# Reading a minibinder interface on lactoylglutathione lyase

The surface covered by this minibinder was mostly one exposed helix of lactoylglutathione lyase from Rhodobacterales, together with the loop that follows it. The helix offered small and greasy side chains, with charged ones in between. The 78-residue binder lay against it with its second and third helices and the loop joining them.

Target sequence: MTAHTTAPAQPQMIFVNLPSTDIARARAFYAGLGFPFDERFCNSDSLMVGVSDTIHLMILDREKFASFSPCPVAPGGTVGALVCLSQPSAASVDAFVTRALVHGGRDNNKTQEAGDFMYGRSVCDPDGNVLEIMWMDVDRALKAWGMAA

Starting binder: SGKEVLIDLAKKFLKEIDKEEIKKLKKFYKSLKEHGLDEAEIGVGLVYKVQRKLGVDINLEDVTSDDYLAFLEVIKKN

Predicted complex (target, then binder):
């Protein structure tokens, strides 16, 4: 029997895979930052980190991560993509970065600012995965860029 | 020791940096406190900001929570 009736449409989801060589250490970091986990998908070689209802980071043991890739895994110190997570204010960006440093992350010493409407910082988790942390006041940004009435 | 390193860092900052930058650091302290960080956590944030302002790269590997509190006390007294 299949329930084909009335189920609400499911929003599209994103799962960003990131490699780790120490899952317990990675768990301590993301938990320290206050991220929830979907424990159904957490085990000795993986963590499902909830960013929002539809946005997740999947932290994978490096061998498991490599097993999903058709290409060699990027060496340390290189990037193929930048994950950027939003914050509700510029002060919240600084608080997030400070908590990351407390829990074993590293500050990448990179700041992005525009006027008084955009502020971003960059950290690494303990495995060297880059997380950009950004706030933008969208209405002021659009006005500054000549896009708002 | 980690404690002596951080106390010296705080003293160097207070000696070499103008009053406007000290005010910015205290505003940063207040912002972190308003976001619910405790004093040791705030100390971590301030140490990183001070290192960047002074252009130094101090090894923090063995620094403890008490060391960060000692740093913060030096900043708060001045």
């Amino acid at each position: 029997m299949t329930a084909h009736t009335t189920a609400p449409a499911q929003p599209q989801m994103i799962f960003v895979n990131l490699p780790s060589t120490d899952i317990a250490r990675a768990r301590a970091f993301y938990a320290g930052l206050g991220f929830p986990f979907d424990e159904r998908f957490c085990n000795s070689d993986s963590l499902m980190v909830g960013v929002s209802d539809t946005i997740h980071l999947m932290i994978l043991d490096r061998e498991k991560f490599a097993s999903f890739s058709p290409c060699p895994v990027a060496p340390g110190g290189t990037v193929g993509a930048l994950v950027c997570l939003s914050q509700p204010s510029a002060a919240s960006v600084d608080a997030f970065v400070t908590r990351a440093l407390v829990h074993g992350g590293r500050d990448n010493n990179k700041t992005q600012e525009a006027g008084d409407f955009m502020y971003g910082r960059s950290v690494c988790d303990p495995d060297g995965n880059v997380l950009e942390i950004m706030w933008m006041d969208v209405d002021r940004a659009l006005k500054a860029w000549g896009m708002a009435a | 020791s980690g404690k002596e390193v951080l106390i010296d860092l705080a003293k160097k900052f207070l000696k070499e940096i103008d009053k406007e930058e000290i005010k910015k650091l205290k505003k940063f302290y207040k912002s972190l406190k308003e976001h619910g960080l405790d004093e040791a956590e705030i100390g971590v944030g301030l140490v990183y900001k001070v290192q960047r302002k002074l252009g130094v790269d101090i090894n923090l590997e063995d620094v403890t929570s008490d060391d960060y509190l000692a740093f913060l006390e030096v900043i708060k007294k001045n």

Every structure and binding verdict here came from computation, and none from experiment. A script chose each substitution and applied it to the best design so far. Below, residues numbered up to 52 belong to the binder, and those from 89 upward belong to the target.

## 1. Glu41 to Thr

Glu41, on the binder's third helix, rested against the target's Val102. The predicted effect of threonine on binding was unfavorable. Thr41 still touched Val102, so the contacts did not explain the decline, though glutamate's length or charge may have mattered.

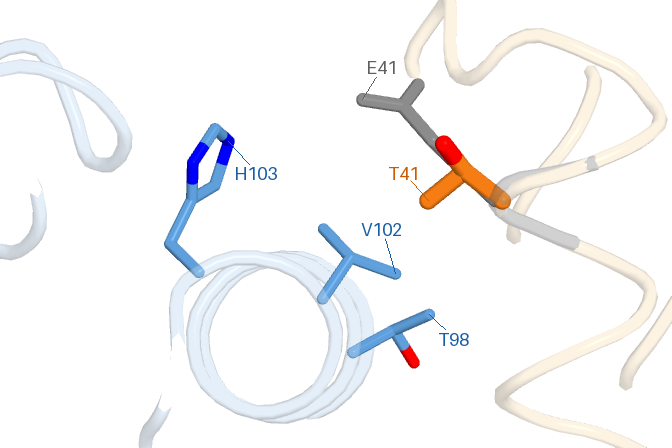
Glu41 to Thr near the target's Thr98, Val102 and His103, with the old side chain gray, the new one orange and target residues blue. Throughout, dashed lines are the polar contacts of just the one model drawn; the text follows the consensus of the predictions, so the two can differ.

## 2. Gly45 to His

Gly45, a turn further along, only grazed the target's Thr98. With histidine there, predicted affinity decreased sharply. The model could not place the binder with confidence. Glycine lets helices approach closely, and there was probably no room for a ring.

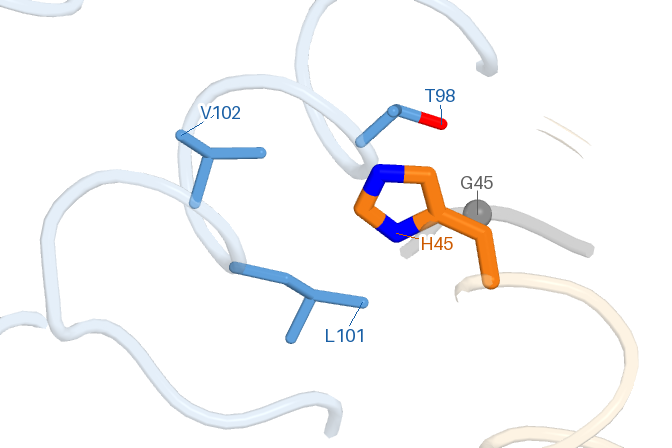
Gly45 to His, with the target's Thr98, Leu101 and Val102.

## 3. Gly36 to Tyr

Gly36 sat in the connecting loop, at the fringe of the target's Arg99. Think of tyrosine here as a downgrade to predicted binding. The ring made no more contact than glycine had, and the loop may have needed a backbone shape that glycine adopts more easily.

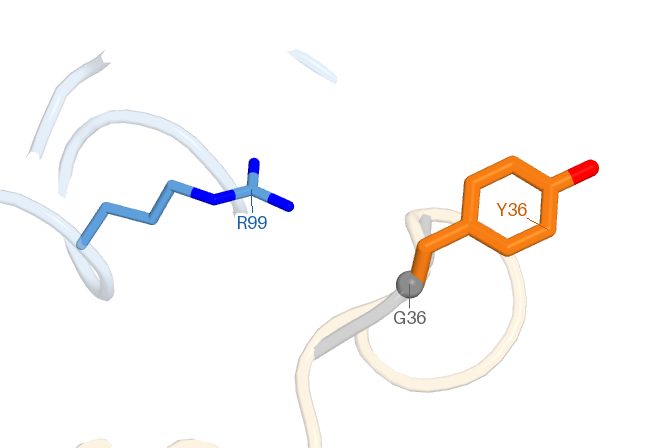
Gly36 to Tyr, with the target's Arg99.

## 4. Glu41 to Lys

Lysine reversed the charge of the residue lying against the target's Val102. This variant's predicted affinity appeared far lower than that of the best design so far. No reliable binding arrangement emerged. Since threonine had also removed the acid, negative charge may be useful on this stretch of helix, which includes Arg99 and His103.

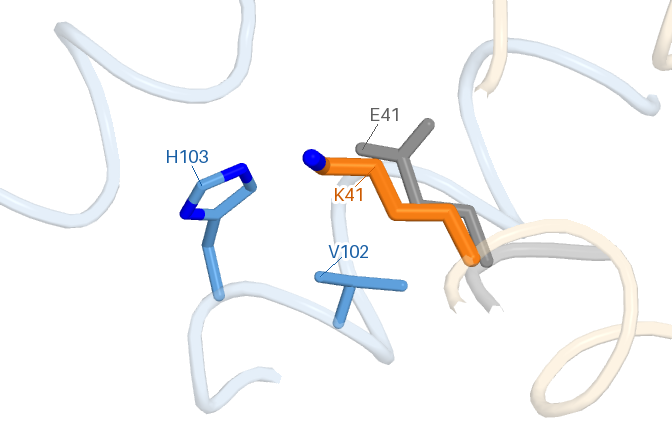
Glu41 to Lys, with the target's Val102 and His103.

## 5. Phe28 to Trp

Phe28, on the binder's second helix, leaned on the target's Asp94. Tryptophan tended to leave predicted binding alone, and phenylalanine stayed. The larger ring met the same aspartate and nothing new, suggesting spare room that offered no reward.

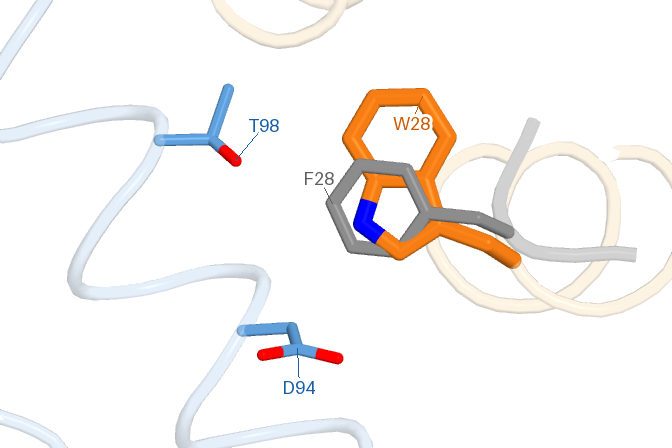
Phe28 to Trp, with the target's Asp94 and Thr98.

## 6. Leu32 to Phe

Leu32, also on the second helix, nestled against the target's Ala95 and Thr98. Against the best design so far, phenylalanine lost on predicted binding. It reached Asp94 and kept Ala95 but left Thr98. The binder's Phe28 came off Asp94, and its Lys49 ended up near the similarly charged Arg121. The ring probably crowded a space that fitted leucine.

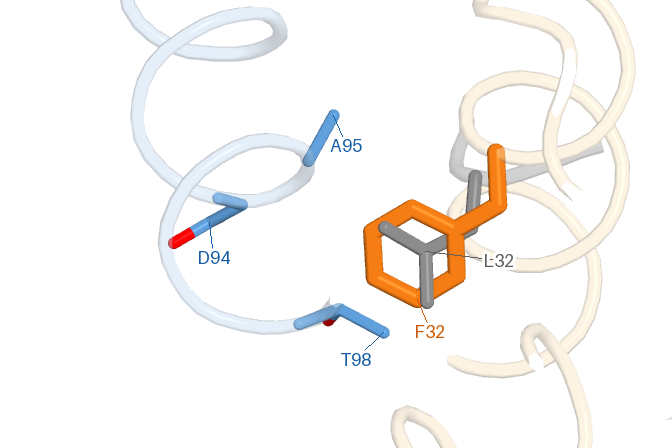
Leu32 to Phe, with the target's Asp94, Ala95 and Thr98.

## 7. Leu32 to Tyr

Tyrosine put a ring with a hydroxyl where leucine had met the target's Ala95 and Thr98. The computed effect on binding was strongly unfavorable. Tyr32 touched both residues and Asp94, and hydrogen-bonded to Thr98, while Lys49 formed a salt bridge with Asp94. Yet Phe28 again lost its contact, and Lys49 again approached Arg121. The new polar bonds apparently could not pay for the extra bulk.

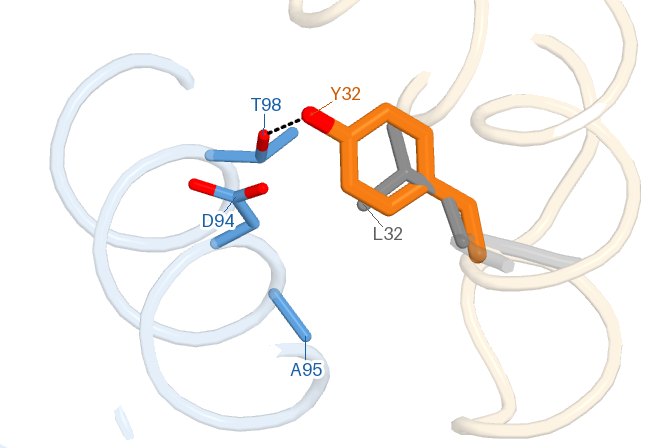
Leu32 to Tyr, with the target's Asp94, Ala95 and Thr98.

## 8. Arg52 to Lys

Arg52, on the third helix, lay against the target's Asn109 and hydrogen-bonded to its side chain and backbone. With lysine, predicted affinity was roughly maintained, so arginine was retained. Lys52 kept hydrogen bonding to Asn109 and formed a salt bridge with Asp107, but lost the backbone bond and sat near Arg121. Gains and losses may have cancelled.

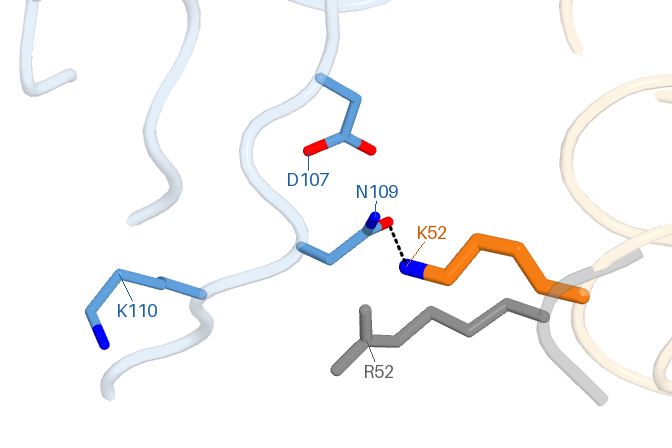
Arg52 to Lys, with the target's Asp107, Asn109 and Lys110.

## 9. Tyr48 to Ile

Tyr48, on the third helix, spanned the target's Leu101 and Asp107. Isoleucine amounted to a downgrade in modelled binding. It held Leu101 but no longer reached Asp107, which paired with Arg52 instead. A purely greasy side chain seemed to serve only the nonpolar half of this site.

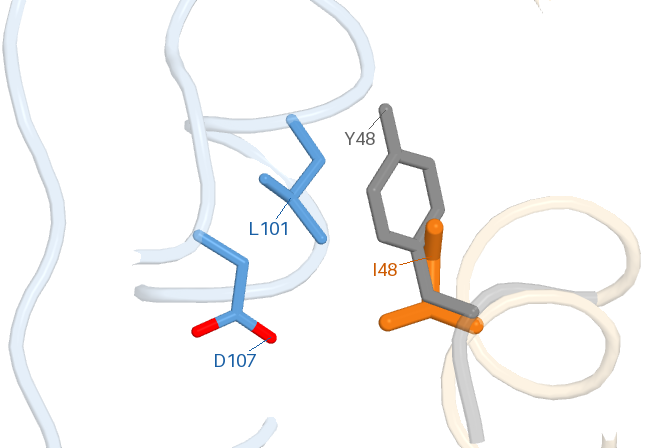
Tyr48 to Ile, with the target's Leu101 and Asp107.

## 10. Leu37 to Phe

Leu37, in the loop, lay across the target's Ala95, Thr98 and Arg99. With phenylalanine, predicted affinity appeared much lower than in the best design so far. The ring touched the same residues, but the binder's His35 lost both its contact with Ser92 and its backbone hydrogen bond to Arg99. The changed shape likely nudged the neighboring backbone out of position.

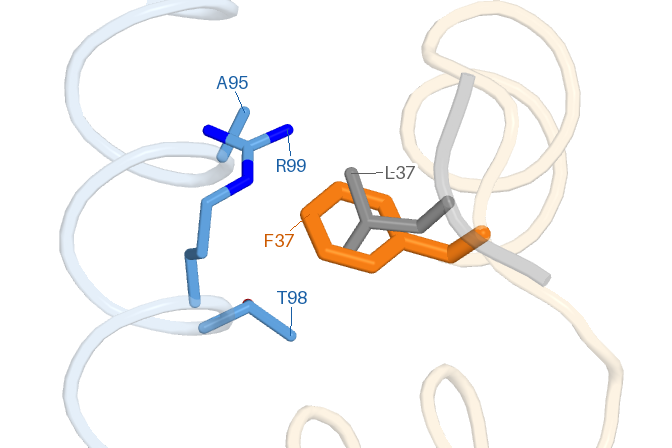
Leu37 to Phe, with the target's Ala95, Thr98 and Arg99.

## 11. Leu32 to Thr

Consider next a smaller residue, threonine, in place of the leucine against the target's Ala95 and Thr98. It tended to worsen predicted binding. Thr32 only brushed Ala95, and Lys49 once more neared Arg121. Where the rings had seemed too big, threonine seemed too short.

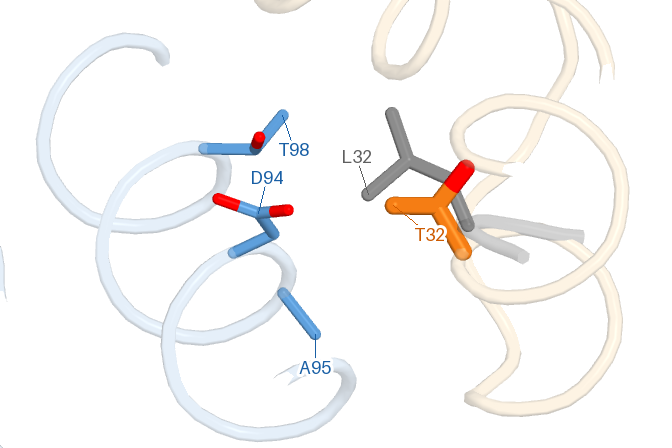
Leu32 to Thr, with the target's Asp94, Ala95 and Thr98.

## 12. Tyr48 to His

Histidine offered a smaller ring where tyrosine had touched the target's Leu101 and Asp107. This variant won on predicted binding and became the best design so far. His48 kept both contacts and added a hydrogen bond to Asp107. Unlike isoleucine, it could plausibly serve both halves of the site, with its ring against the leucine and a nitrogen donating to the aspartate.

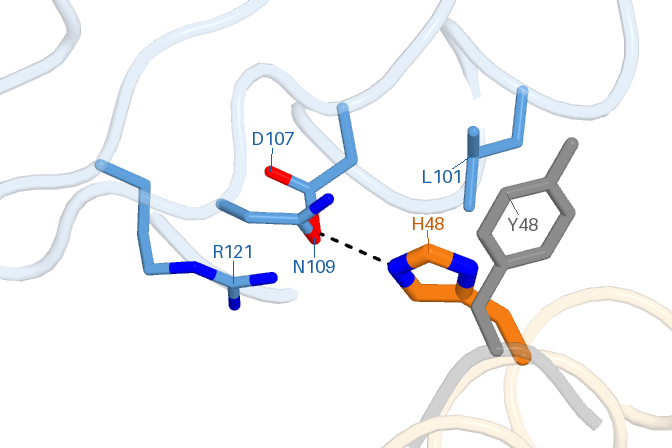
Tyr48 to His, with the target's Leu101, Asp107, Asn109 and Arg121.

## 13. Val44 to Ala

In the design now carrying His48, Val44 on the third helix touched the target's Leu101 and Val102. Trimming it to alanine was very unfavorable for predicted binding. Ala44 kept only Val102, and His48 lost its hold on Asp107, although Glu41 gained a hydrogen bond to His103. Valine probably both filled the greasy patch and kept His48 in position.

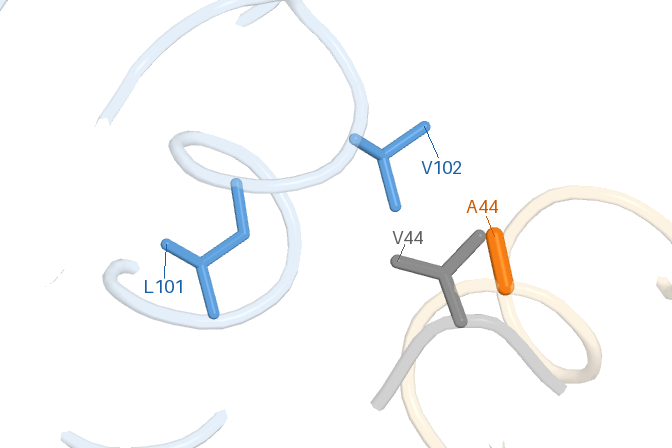
Val44 to Ala, with the target's Leu101 and Val102.

## 14. Glu41 to Leu

Leucine replaced the glutamate beside the target's Val102 with a nonpolar side chain. Predicted affinity decreased steeply, and the binder's placement became uncertain. Threonine, lysine and leucine had all removed the negative charge, making it a plausible common cause, although the glutamate in the best design so far showed no salt bridge.

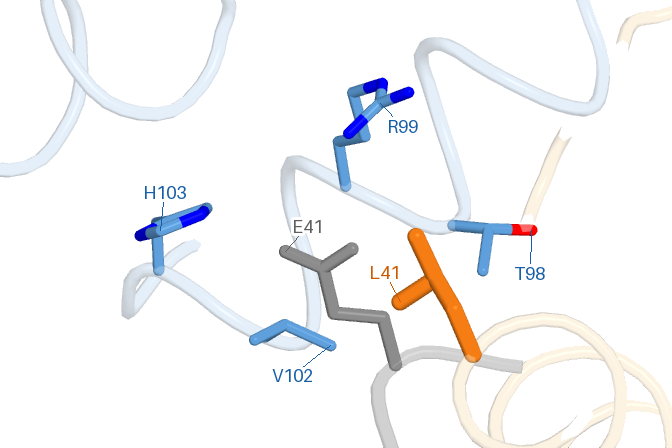
Glu41 to Leu, with the target's Thr98, Arg99, Val102 and His103.

## 15. Leu37 to Val

Valine shortened the loop's Leu37, which at this stage touched the target's Thr98 and Arg99. Think of this as a major downgrade to predicted binding. Val37 reached only Ala95, and although Leu32 picked up Asp94, the His35 backbone bond to Arg99 vanished. Phenylalanine had broken that bond too, suggesting that leucine's particular shape supported it.

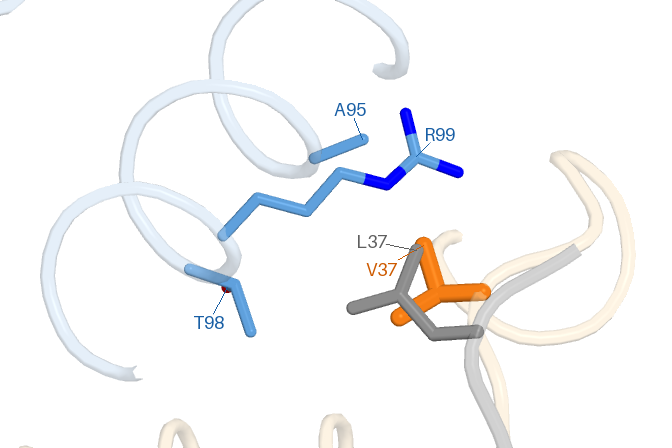
Leu37 to Val, with the target's Ala95, Thr98 and Arg99.

## 16. Leu32 to Asn

Asparagine is close to leucine in size but polar, and here it replaced the leucine on the target's Ala95 and Thr98. Predicted affinity came out far below that of the best design so far. Asn32 hydrogen-bonded to Thr98 but gave up the packing, while Leu37 regained Ala95. As with tyrosine, a bond to Thr98 seemed a poor trade for a snug nonpolar fit.

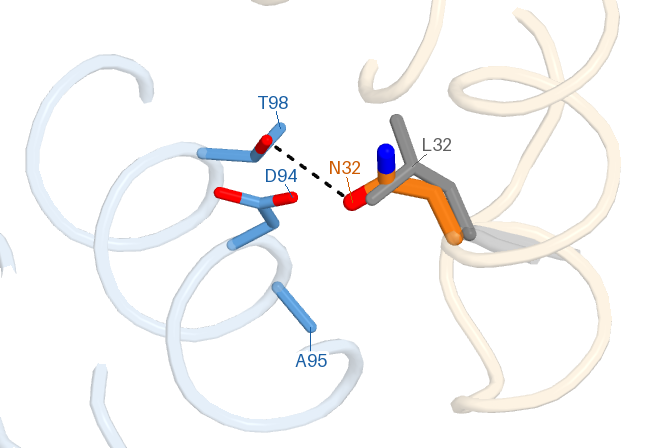
Leu32 to Asn, with the target's Asp94, Ala95 and Thr98.

## 17. His35 to Glu

His35, on the second helix, covered the target's Ala91, Ser92 and Ala95, and its backbone hydrogen-bonded to Arg99. Glutamate improved predicted binding, and this variant became the best design so far. Glu35 kept all those contacts, while Leu32 added Asp94 and Leu37 added Ala95. A slimmer side chain may have let its neighbors settle closer, and the charge may have suited nearby Arg99, though no salt bridge appeared.

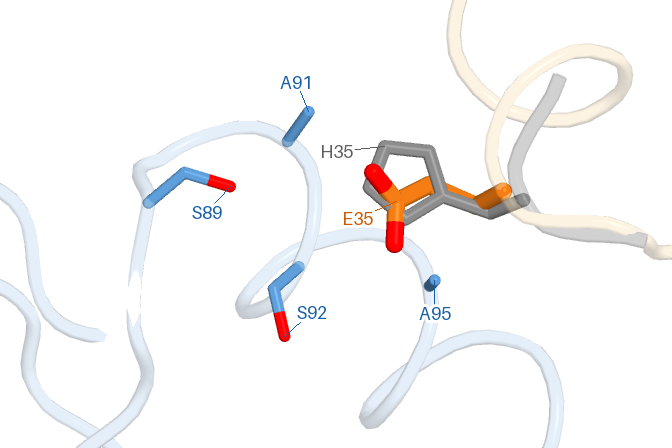
His35 to Glu, with the target's Ser89, Ala91, Ser92 and Ala95.

## What this target wants from a binder

The best design overall carried Tyr48 to His and His35 to Glu. It was predicted to bind better than the starting design, with a confidently modelled interface.

Final binder: SGKEVLIDLAKKFLKEIDKEEIKKLKKFYKSLKEEGLDEAEIGVGLVHKVQRKLGVDINLEDVTSDDYLAFLEVIKKN

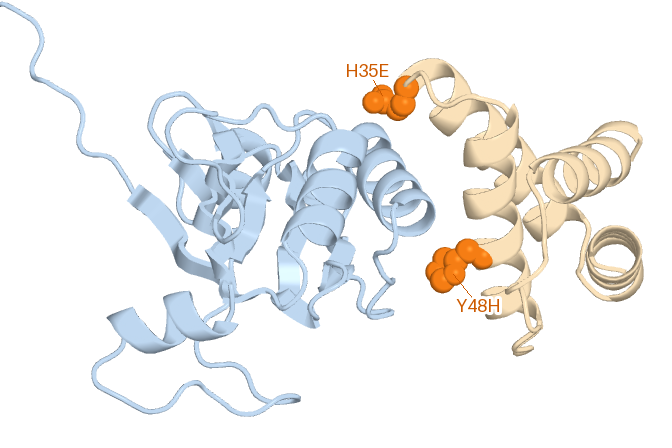
The final complex, with the target pale blue, the binder pale orange and the side chains that differ from the start as orange spheres.

The predictions favored closely fitted aliphatic side chains along the target helix: leucine at binder positions 32 and 37 over Ala95, Thr98 and Arg99, and valine at 44 over Leu101 and Val102. Around that core, they favored glutamate at 35 and 41, and histidine at 48, where it could touch Leu101 and hydrogen-bond to Asp107. The edges were more forgiving, accepting phenylalanine or tryptophan at 28 and arginine or lysine at 52.

They disfavored rings in place of the glycines at 36 and 45, removing the acid at 41, and a purely greasy residue at 48. They also disfavored making the core side chains bulkier, shorter or more polar, even when doing so bought a new hydrogen bond.